Q: A phenylalanine sits in a loop of our target, a bacterial VOC domain-containing protein, near several tyrosines on its strands. The binder is a 63-residue minibinder.

The target sequence is: MNLGYVIIYVADVPETLSFYEKAFGIKQRFLHESNQYAEMETGQTALAFANENFVTFAQQLRRNRTTEQSPGVEIAFVADDVEKAFNHAISAGATEVLKPTQKPWGQIVSYVRDLNGFLVEICSAIEV

The starting binder is: SMSVEELREILESLQRSVEEAKRKGDPSAAQRLQIVAEGALQRLQEAIEEEEGGDDEDEEEEQ

This is the structural model for those sequences.
């Protein structure tokens, strides 16, 4: 069994896709012509956005909203310059959660919320 | 809210892409798109029912 893909359900797929390109520099893989599904170019495992109302189990979903607590899930993007990437994300409209901070193991980590209130980490690579 | 015509067009577009993914031998892509296509079908069915339900004499339902 392998991790196939990750889907984040959102209110507006093209808007979310555009935000992730602008704020985090993650390129789209494609936006389906219906505008209800998109994938980002994130390597082997696709990160996808789908319209939260276009699934048969929509009533089982808590909606991602900035006025609510983030779900107990995060995605992490590795950046060469965490401070620069963090500041850029804030200027593009992400909400600060934790400023860049160096951890005892040497990694620099930071956290923001995306336009939908979903938790996003921007961090440096861990050298092993 | 979306109209019946908008929902029908969305559903047809998703269904075409599902069939194309199957034809190209990409069942994983077909499965991902099918999730959204099934949701679009449900939304379309609900929208059609709302139009039919408001078609006749069900004015008490408008309360």
């Amino acid at each position: 069994m392998n991790l196939g893909y990750v889907i984040i359900y959102v209110a507006d797929v093209p808007e979310t896709l555009s935000f992730y390109e602008k704020a985090f520099g993650i390129k789209q893989r494609f936006l389906h012509e219906s505008n209800q599904y998109a994938e980002m170019e994130t390597g082997q495992t696709a990160l996808a956005f789908a319209n939260e109302n276009f699934v048969t189990f929509a009533q089982q979903l808590r909606r991602n909203r900035t006025t609510e607590q983030s779900p107990g899930v995060e995605i992490a993007f590795v950046a060469d310059d965490v401070e620069k990437a963090f500041n850029h994300a804030i200027s593009a409209g992400a909400t600060e959660v934790l400023k860049p901070t160096q951890k005892p193991w040497g990694q620099i980590v930071s956290y923001v919320r995306d336009l939908n209130g979903f938790l996003v980490e921007i961090c440096s690579a861990i050298e092993v | 809210s979306m109209s019946v015509e908008e929902l029908r067009e969305i559903l047809e577009s998703l269904q075409r892409s599902v069939e194309e993914a199957k034809r190209k031998g990409d069942p994983s892509a077909a499965q991902r798109l099918q999730i959204v296509a099934e949701g679009a079908l449900q939304r379309l069915q609900e929208a059609i029912e709302e139009e039919e339900g408001g078609d006749d004499e069900d004015e008490e339902e408008e309360q």

How do they meet?

A: Everything said here about structure and binding is inferred by computation, not observed. The binder's Met2, Leu7, Ile10, Val36, Ala40 and Arg43 gather around that phenylalanine, the target's Phe54. Binder helix 1 runs past the target's His32 and Glu33, while helix 2 meets its Tyr5, Tyr37 and Glu39. Every swap is in the binder, and each trial builds on the current lead, initially the starting design.

Q: What does glycine 39 to valine do?

A: It is expected to reduce affinity sharply. Gly39, in helix 2, just grazes the target's Phe54, Val55 and Thr56, and with valine no reliable binding arrangement emerges. A branched side chain probably lacks room there.

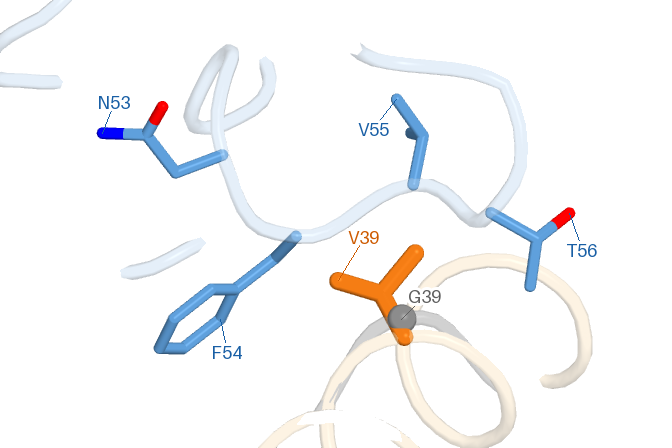
Glycine 39 to valine, overlaid on the earlier pose near target Phe54, Val55 and Thr56, with the old side chain gray, the new one orange and target residues blue. These views use one predicted model apiece and draw its polar contacts as dashes; the discussion ignores those that don't recur across predictions.

Q: And arginine 32 to tyrosine?

A: It scores level with the current lead and is not kept. Arg32 lies against the target's Tyr5, hydrogen-bonds to Tyr37 and forms a salt bridge with Glu39. Tyrosine trades those polar links for packing against Tyr5, Ile7 and Tyr37, apparently an even exchange.

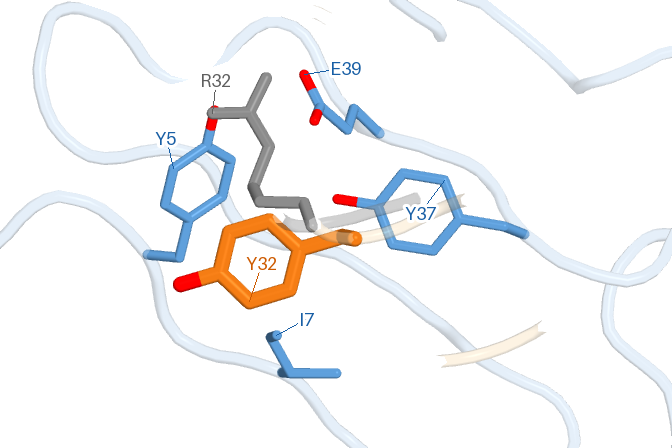
Arginine 32 to tyrosine, with target Tyr5, Ile7, Tyr37 and Glu39.

Q: How about leucine 33 to phenylalanine?

A: This is expected to enhance affinity, and it becomes the current lead. Leu33, in helix 2, touches the target's His32 and Tyr37; phenylalanine keeps both and reaches Phe30. A flat ring plausibly fits this aromatic cluster better, outweighing a lost hydrogen bond between binder Ser13 and target Glu33.

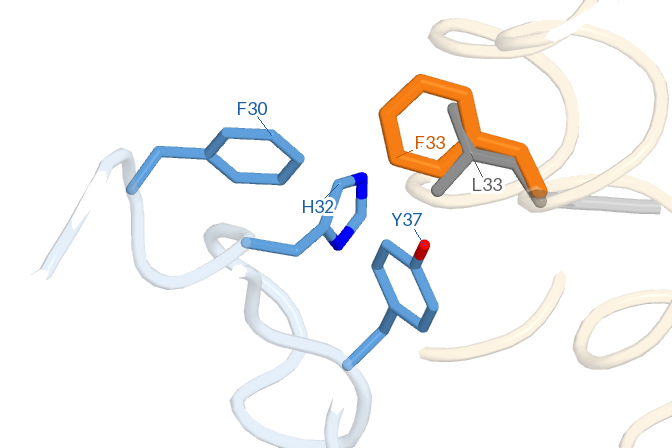
Leucine 33 to phenylalanine, with target Phe30, His32 and Tyr37.

Q: What about glutamine 31 to lysine?

A: It scores below the current lead. Both residues only brush the target's Tyr5 from helix 2, so the contacts leave the drop unexplained.

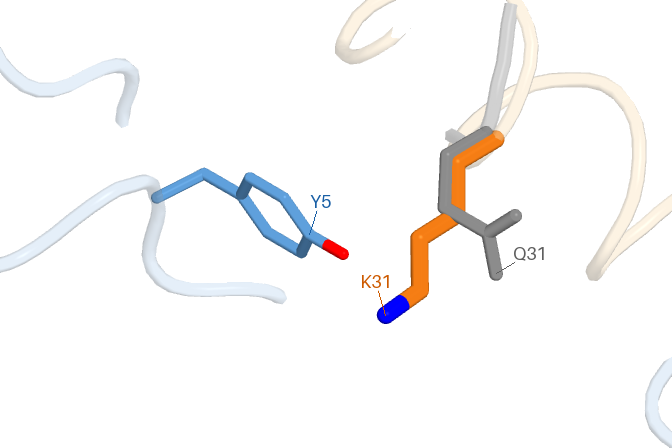
Glutamine 31 to lysine, with target Tyr5.

Q: Glycine 39 to leucine?

A: The variant is expected to be a far weaker binder. Glycine's faint contact with the target's Phe54 loop gives way to no dependable pose, again suggesting crowding.

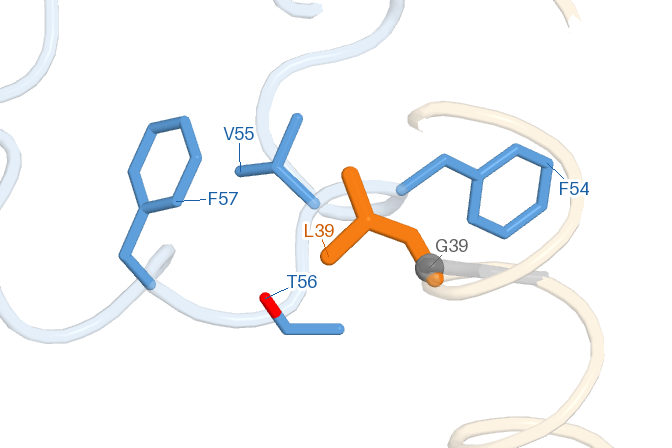
Glycine 39 to leucine, overlaid on the earlier pose near target Phe54, Val55, Thr56 and Phe57.

Q: In helix 1, what follows from leucine 14 to glutamate?

A: A large reduction in affinity is expected. Leu14 rests against the target's His32, whereas the glutamate variant cannot be placed with confidence. Burying a charge where a nonpolar side chain sat is probably costly.

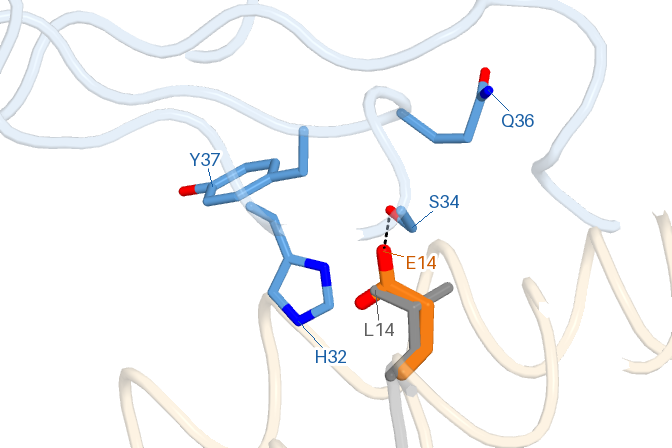
Leucine 14 to glutamate, with target His32, Ser34, Gln36 and Tyr37.

Q: Suppose we combine leucine 14 to alanine with serine 28 to isoleucine.

A: The pair is far inferior by the score, and its pose is uncertain. Alanine may be too short to replace Leu14 against the target's His32, while isoleucine adds bulk where Ser28 skims the target's Tyr5. Either could be responsible.

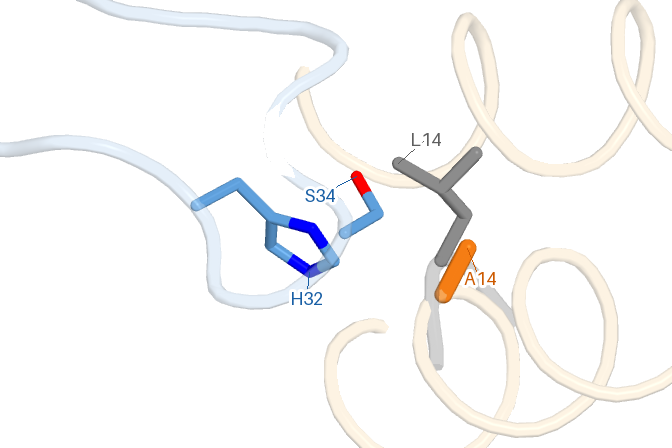
Leucine 14 to alanine, with target His32 and Ser34.

Q: Arginine 43 to glutamine, with glycine 53 to alanine?

A: Expected affinity is essentially unchanged, so the current lead stays. Like Arg43 in the current lead, glutamine hydrogen-bonds to the backbone of the target's Asn53 and leans on Phe54, suggesting that the charge is dispensable. Binder position 53 makes no lasting contact either way.

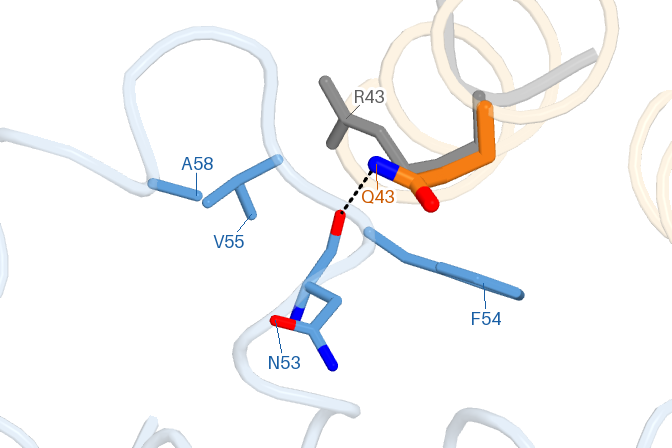
Arginine 43 to glutamine, with target Asn53, Phe54, Val55 and Ala58.

Q: What happens with isoleucine 10 to glutamate and leucine 14 to asparagine?

A: They score far below the current lead. Ile10 touches the target's Ser34, Gln36 and Phe54, and Leu14 its His32; with both polar, no convincing pose remains. Helix 1 likely needs its nonpolar face, though the two swaps cannot be separated.

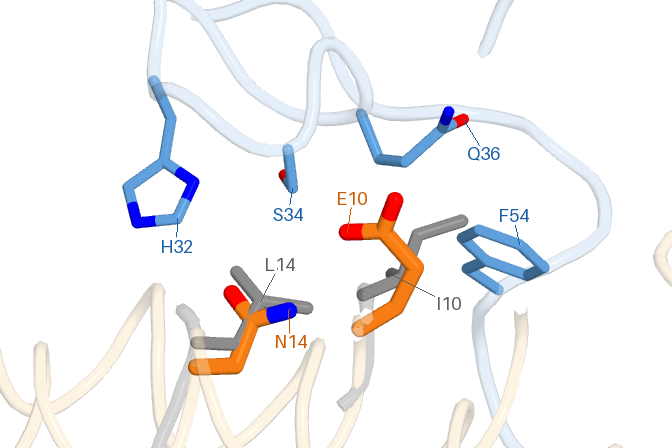
Isoleucine 10 to glutamate and leucine 14 to asparagine, overlaid on the earlier pose near target His32, Ser34, Gln36 and Phe54.

Q: Phenylalanine 33 to tryptophan, together with glutamate 38 to glutamine?

A: A much weaker binder is expected. Tryptophan still meets the target's Phe30, His32 and Tyr37, and position 38 still grazes its Thr56. Binder Ser17 gains packing on His32, while Ile10 loses the target's Ser34. These modest shifts hardly explain the fall; the larger ring may fit poorly, or the lost charge may matter.

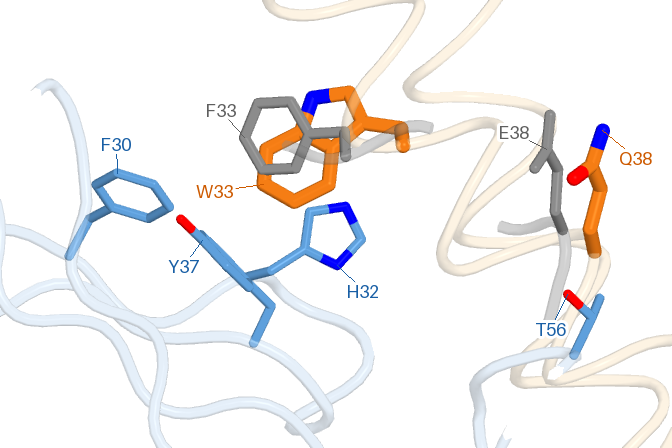
Phenylalanine 33 to tryptophan and glutamate 38 to glutamine, with target Phe30, His32, Tyr37 and Thr56.

Q: And arginine 32 to serine with phenylalanine 33 to histidine?

A: By the score, this is greatly inferior. Serine hydrogen-bonds to the target's Tyr5 but gives up arginine's Glu39 salt bridge, Tyr37 hydrogen bond and Ala46 contact. Histidine keeps the target's Phe30 and His32 but misses Tyr37. New hydrogen bonds from binder Ser13 and Ser28 apparently cannot compensate.

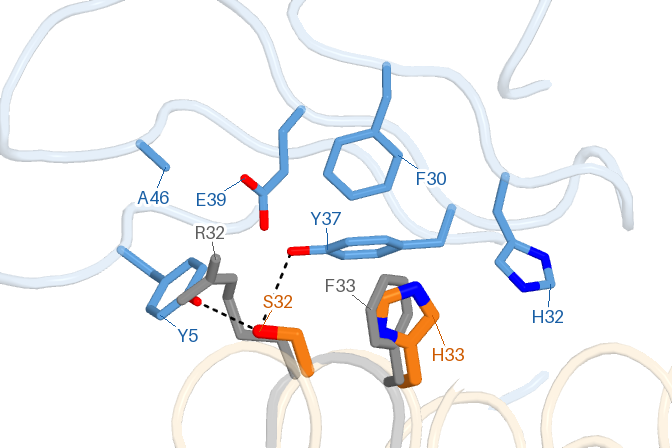
Arginine 32 to serine and phenylalanine 33 to histidine, with target Tyr5, Phe30, His32, Tyr37, Glu39 and Ala46.

Q: How do leucine 7 to tyrosine and serine 17 to threonine fare?

A: Together they are expected to reduce affinity. Position 7 stays against the target's Phe54, and threonine keeps serine's hydrogen bond to its His32 while adding packing. Contact with the target's Ser34 passes from binder Ile10 to Leu14, perhaps because added bulk nudges helix 1, but no clear cause appears.

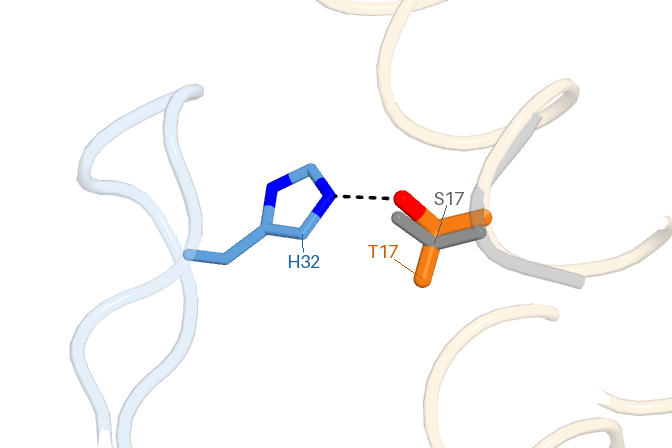
Serine 17 to threonine, with target His32.

Q: Serine 28 to threonine?

A: It scores below the current lead. Serine's light touch on the target's Tyr5 disappears, a small loss that may not be the whole explanation.

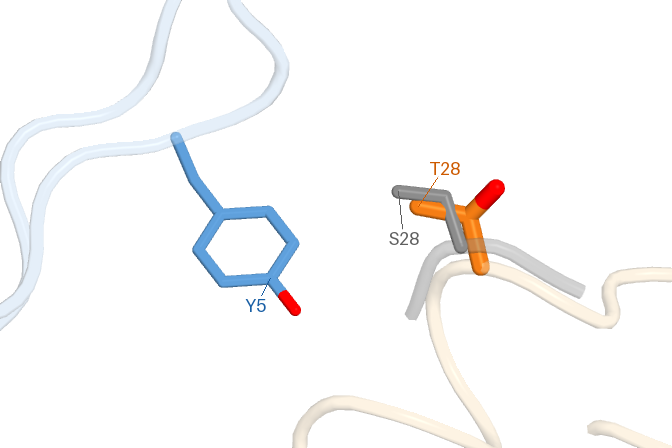
Serine 28 to threonine, with target Tyr5.

Q: What about alanine 29 to leucine with glutamate 38 to aspartate?

A: This variant is expected to be a stronger binder, and both swaps enter the current lead. Ala29, in helix 2, has no steady target contact, whereas leucine reaches the target's Phe30, plausibly extending the nonpolar patch beside binder Phe33. Position 38 skims the target's Thr56 as before. This trial alone cannot divide the credit.

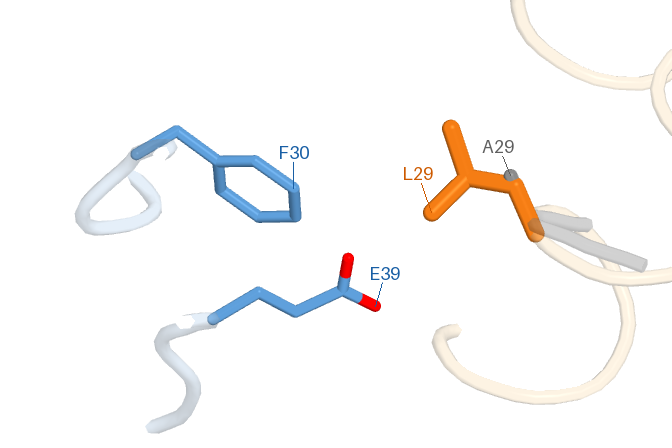
Alanine 29 to leucine, with target Phe30 and Glu39.

Q: On this background, what does glycine 39 to leucine do?

A: It scores far below the current lead. Leucine now presses on the target's Tyr9 and Phe54, but binder Val36 loses Phe54. Binder Arg32 loses its hold on the target's Tyr37 and approaches the like-charged target Arg29. Making room for leucine seems to displace helix 2.

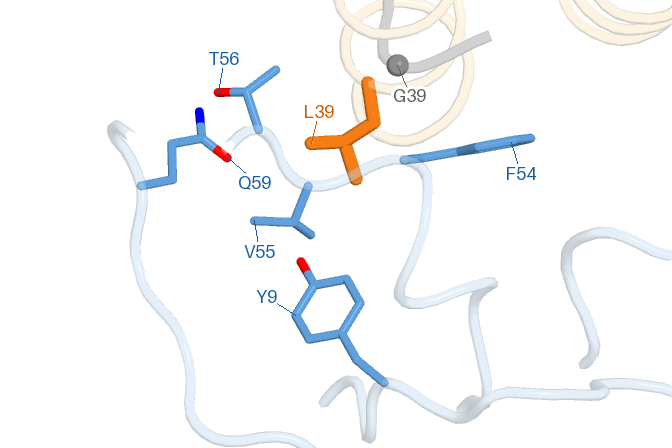
Glycine 39 to leucine, with target Tyr9, Phe54, Val55, Thr56 and Gln59.

Q: Methionine 2 to isoleucine?

A: Expected affinity holds steady, and the swap is left out. Either nonpolar side chain reaches the target's Phe54 from the binder's opening loop. An added contact between binder Gln42 and target Thr56 brings no evident benefit.

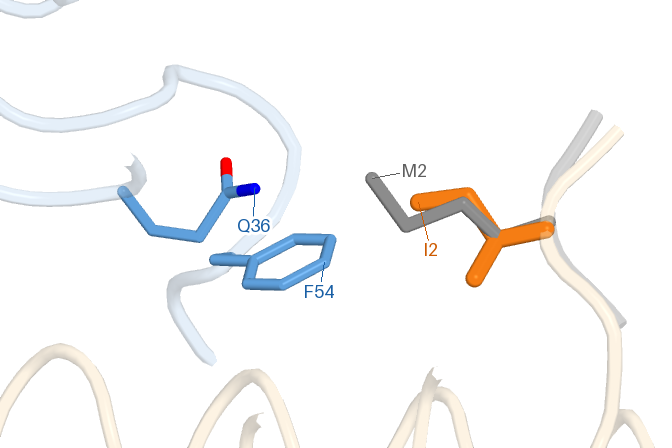
Methionine 2 to isoleucine, with target Gln36 and Phe54.

Q: And aspartate 38 to glutamate?

A: The two score about the same, so Asp38 stays. Both acids merely brush the target's Thr56. Since this undoes half of the earlier pair without cost, Leu29 probably supplies that gain.

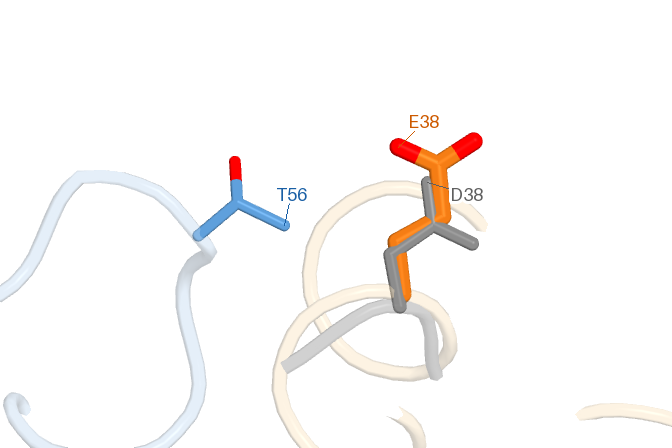
Aspartate 38 to glutamate, with target Thr56.

Q: What does serine 17 to arginine give?

A: An inferior design by the score. Arginine lies against the target's His32 but loses serine's hydrogen bond to it. Although the backbone of binder Ser13 picks one up, a small side chain seems to suit this spot better.

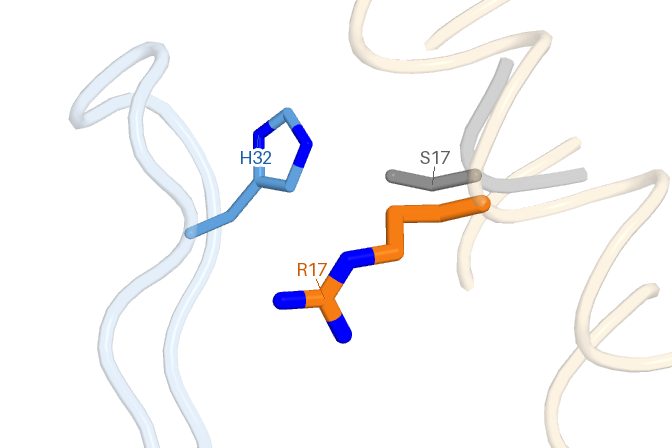
Serine 17 to arginine, with target His32.

Q: Serine 17 to valine, with isoleucine 35 to valine?

A: These are expected to reduce affinity greatly. Val17 touches the target's His32 but has no hydroxyl to bond with it. In helix 2, Val35 keeps faint contacts with the target's Tyr5, Tyr9, Phe54 and Val55 but loses Ile7, and binder Arg32 stops packing against target Tyr37. Both swaps may contribute.

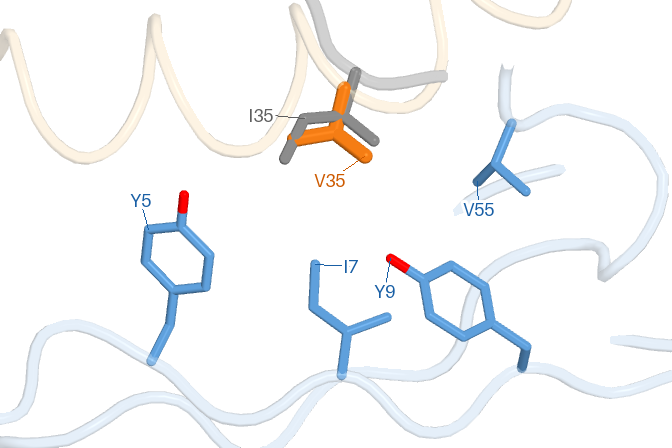
Isoleucine 35 to valine, with target Tyr5, Ile7, Tyr9 and Val55.

Q: Which design comes out best overall?

A: The one carrying leucine 33 to phenylalanine, alanine 29 to leucine and glutamate 38 to aspartate. It scores far above the start, with a confidently predicted interface.

Its sequence is: SMSVEELREILESLQRSVEEAKRKGDPSLAQRFQIVADGALQRLQEAIEEEEGGDDEDEEEEQ

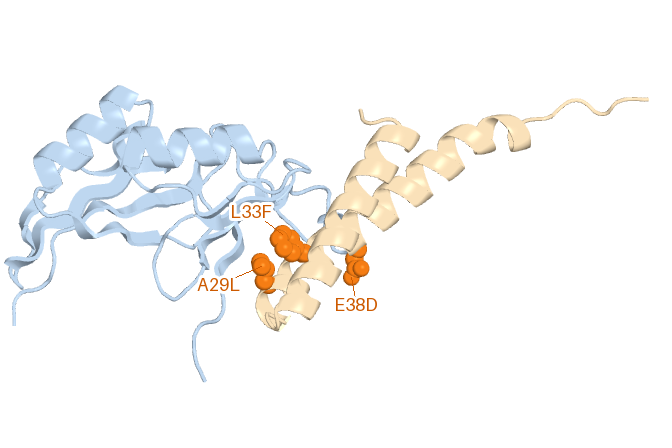
The final complex, with the target pale blue, the binder pale orange and side chains that differ from the start as orange spheres.

Q: So what does this target want from a binder?

A: The predictions favor covering two aromatic patches. The target's Phe54 takes a largely nonpolar cradle of binder Met2, Leu7, Ile10, Val36 and Ala40, edged by arginine or glutamine at 43. The target's Phe30, His32 and Tyr37 suit phenylalanine at binder position 33, flanked by leucines at 29 and 14.

Around these, binder Ser17 hydrogen-bonds to target His32, and binder Arg16 pairs with target Glu33. Binder position 32 appears to need a large side chain, either arginine reaching target Glu39 or tyrosine packing among the strand residues. Either acid serves at 38.

The predictions disfavor replacing binder Gly39 with bulky residues, putting a charge at 14, and enlarging Ser17 or Ser28. Tryptophan and histidine at 33 also fare poorly, though only alongside other swaps. New contacts seem to help most when they fill open space without disturbing those already there.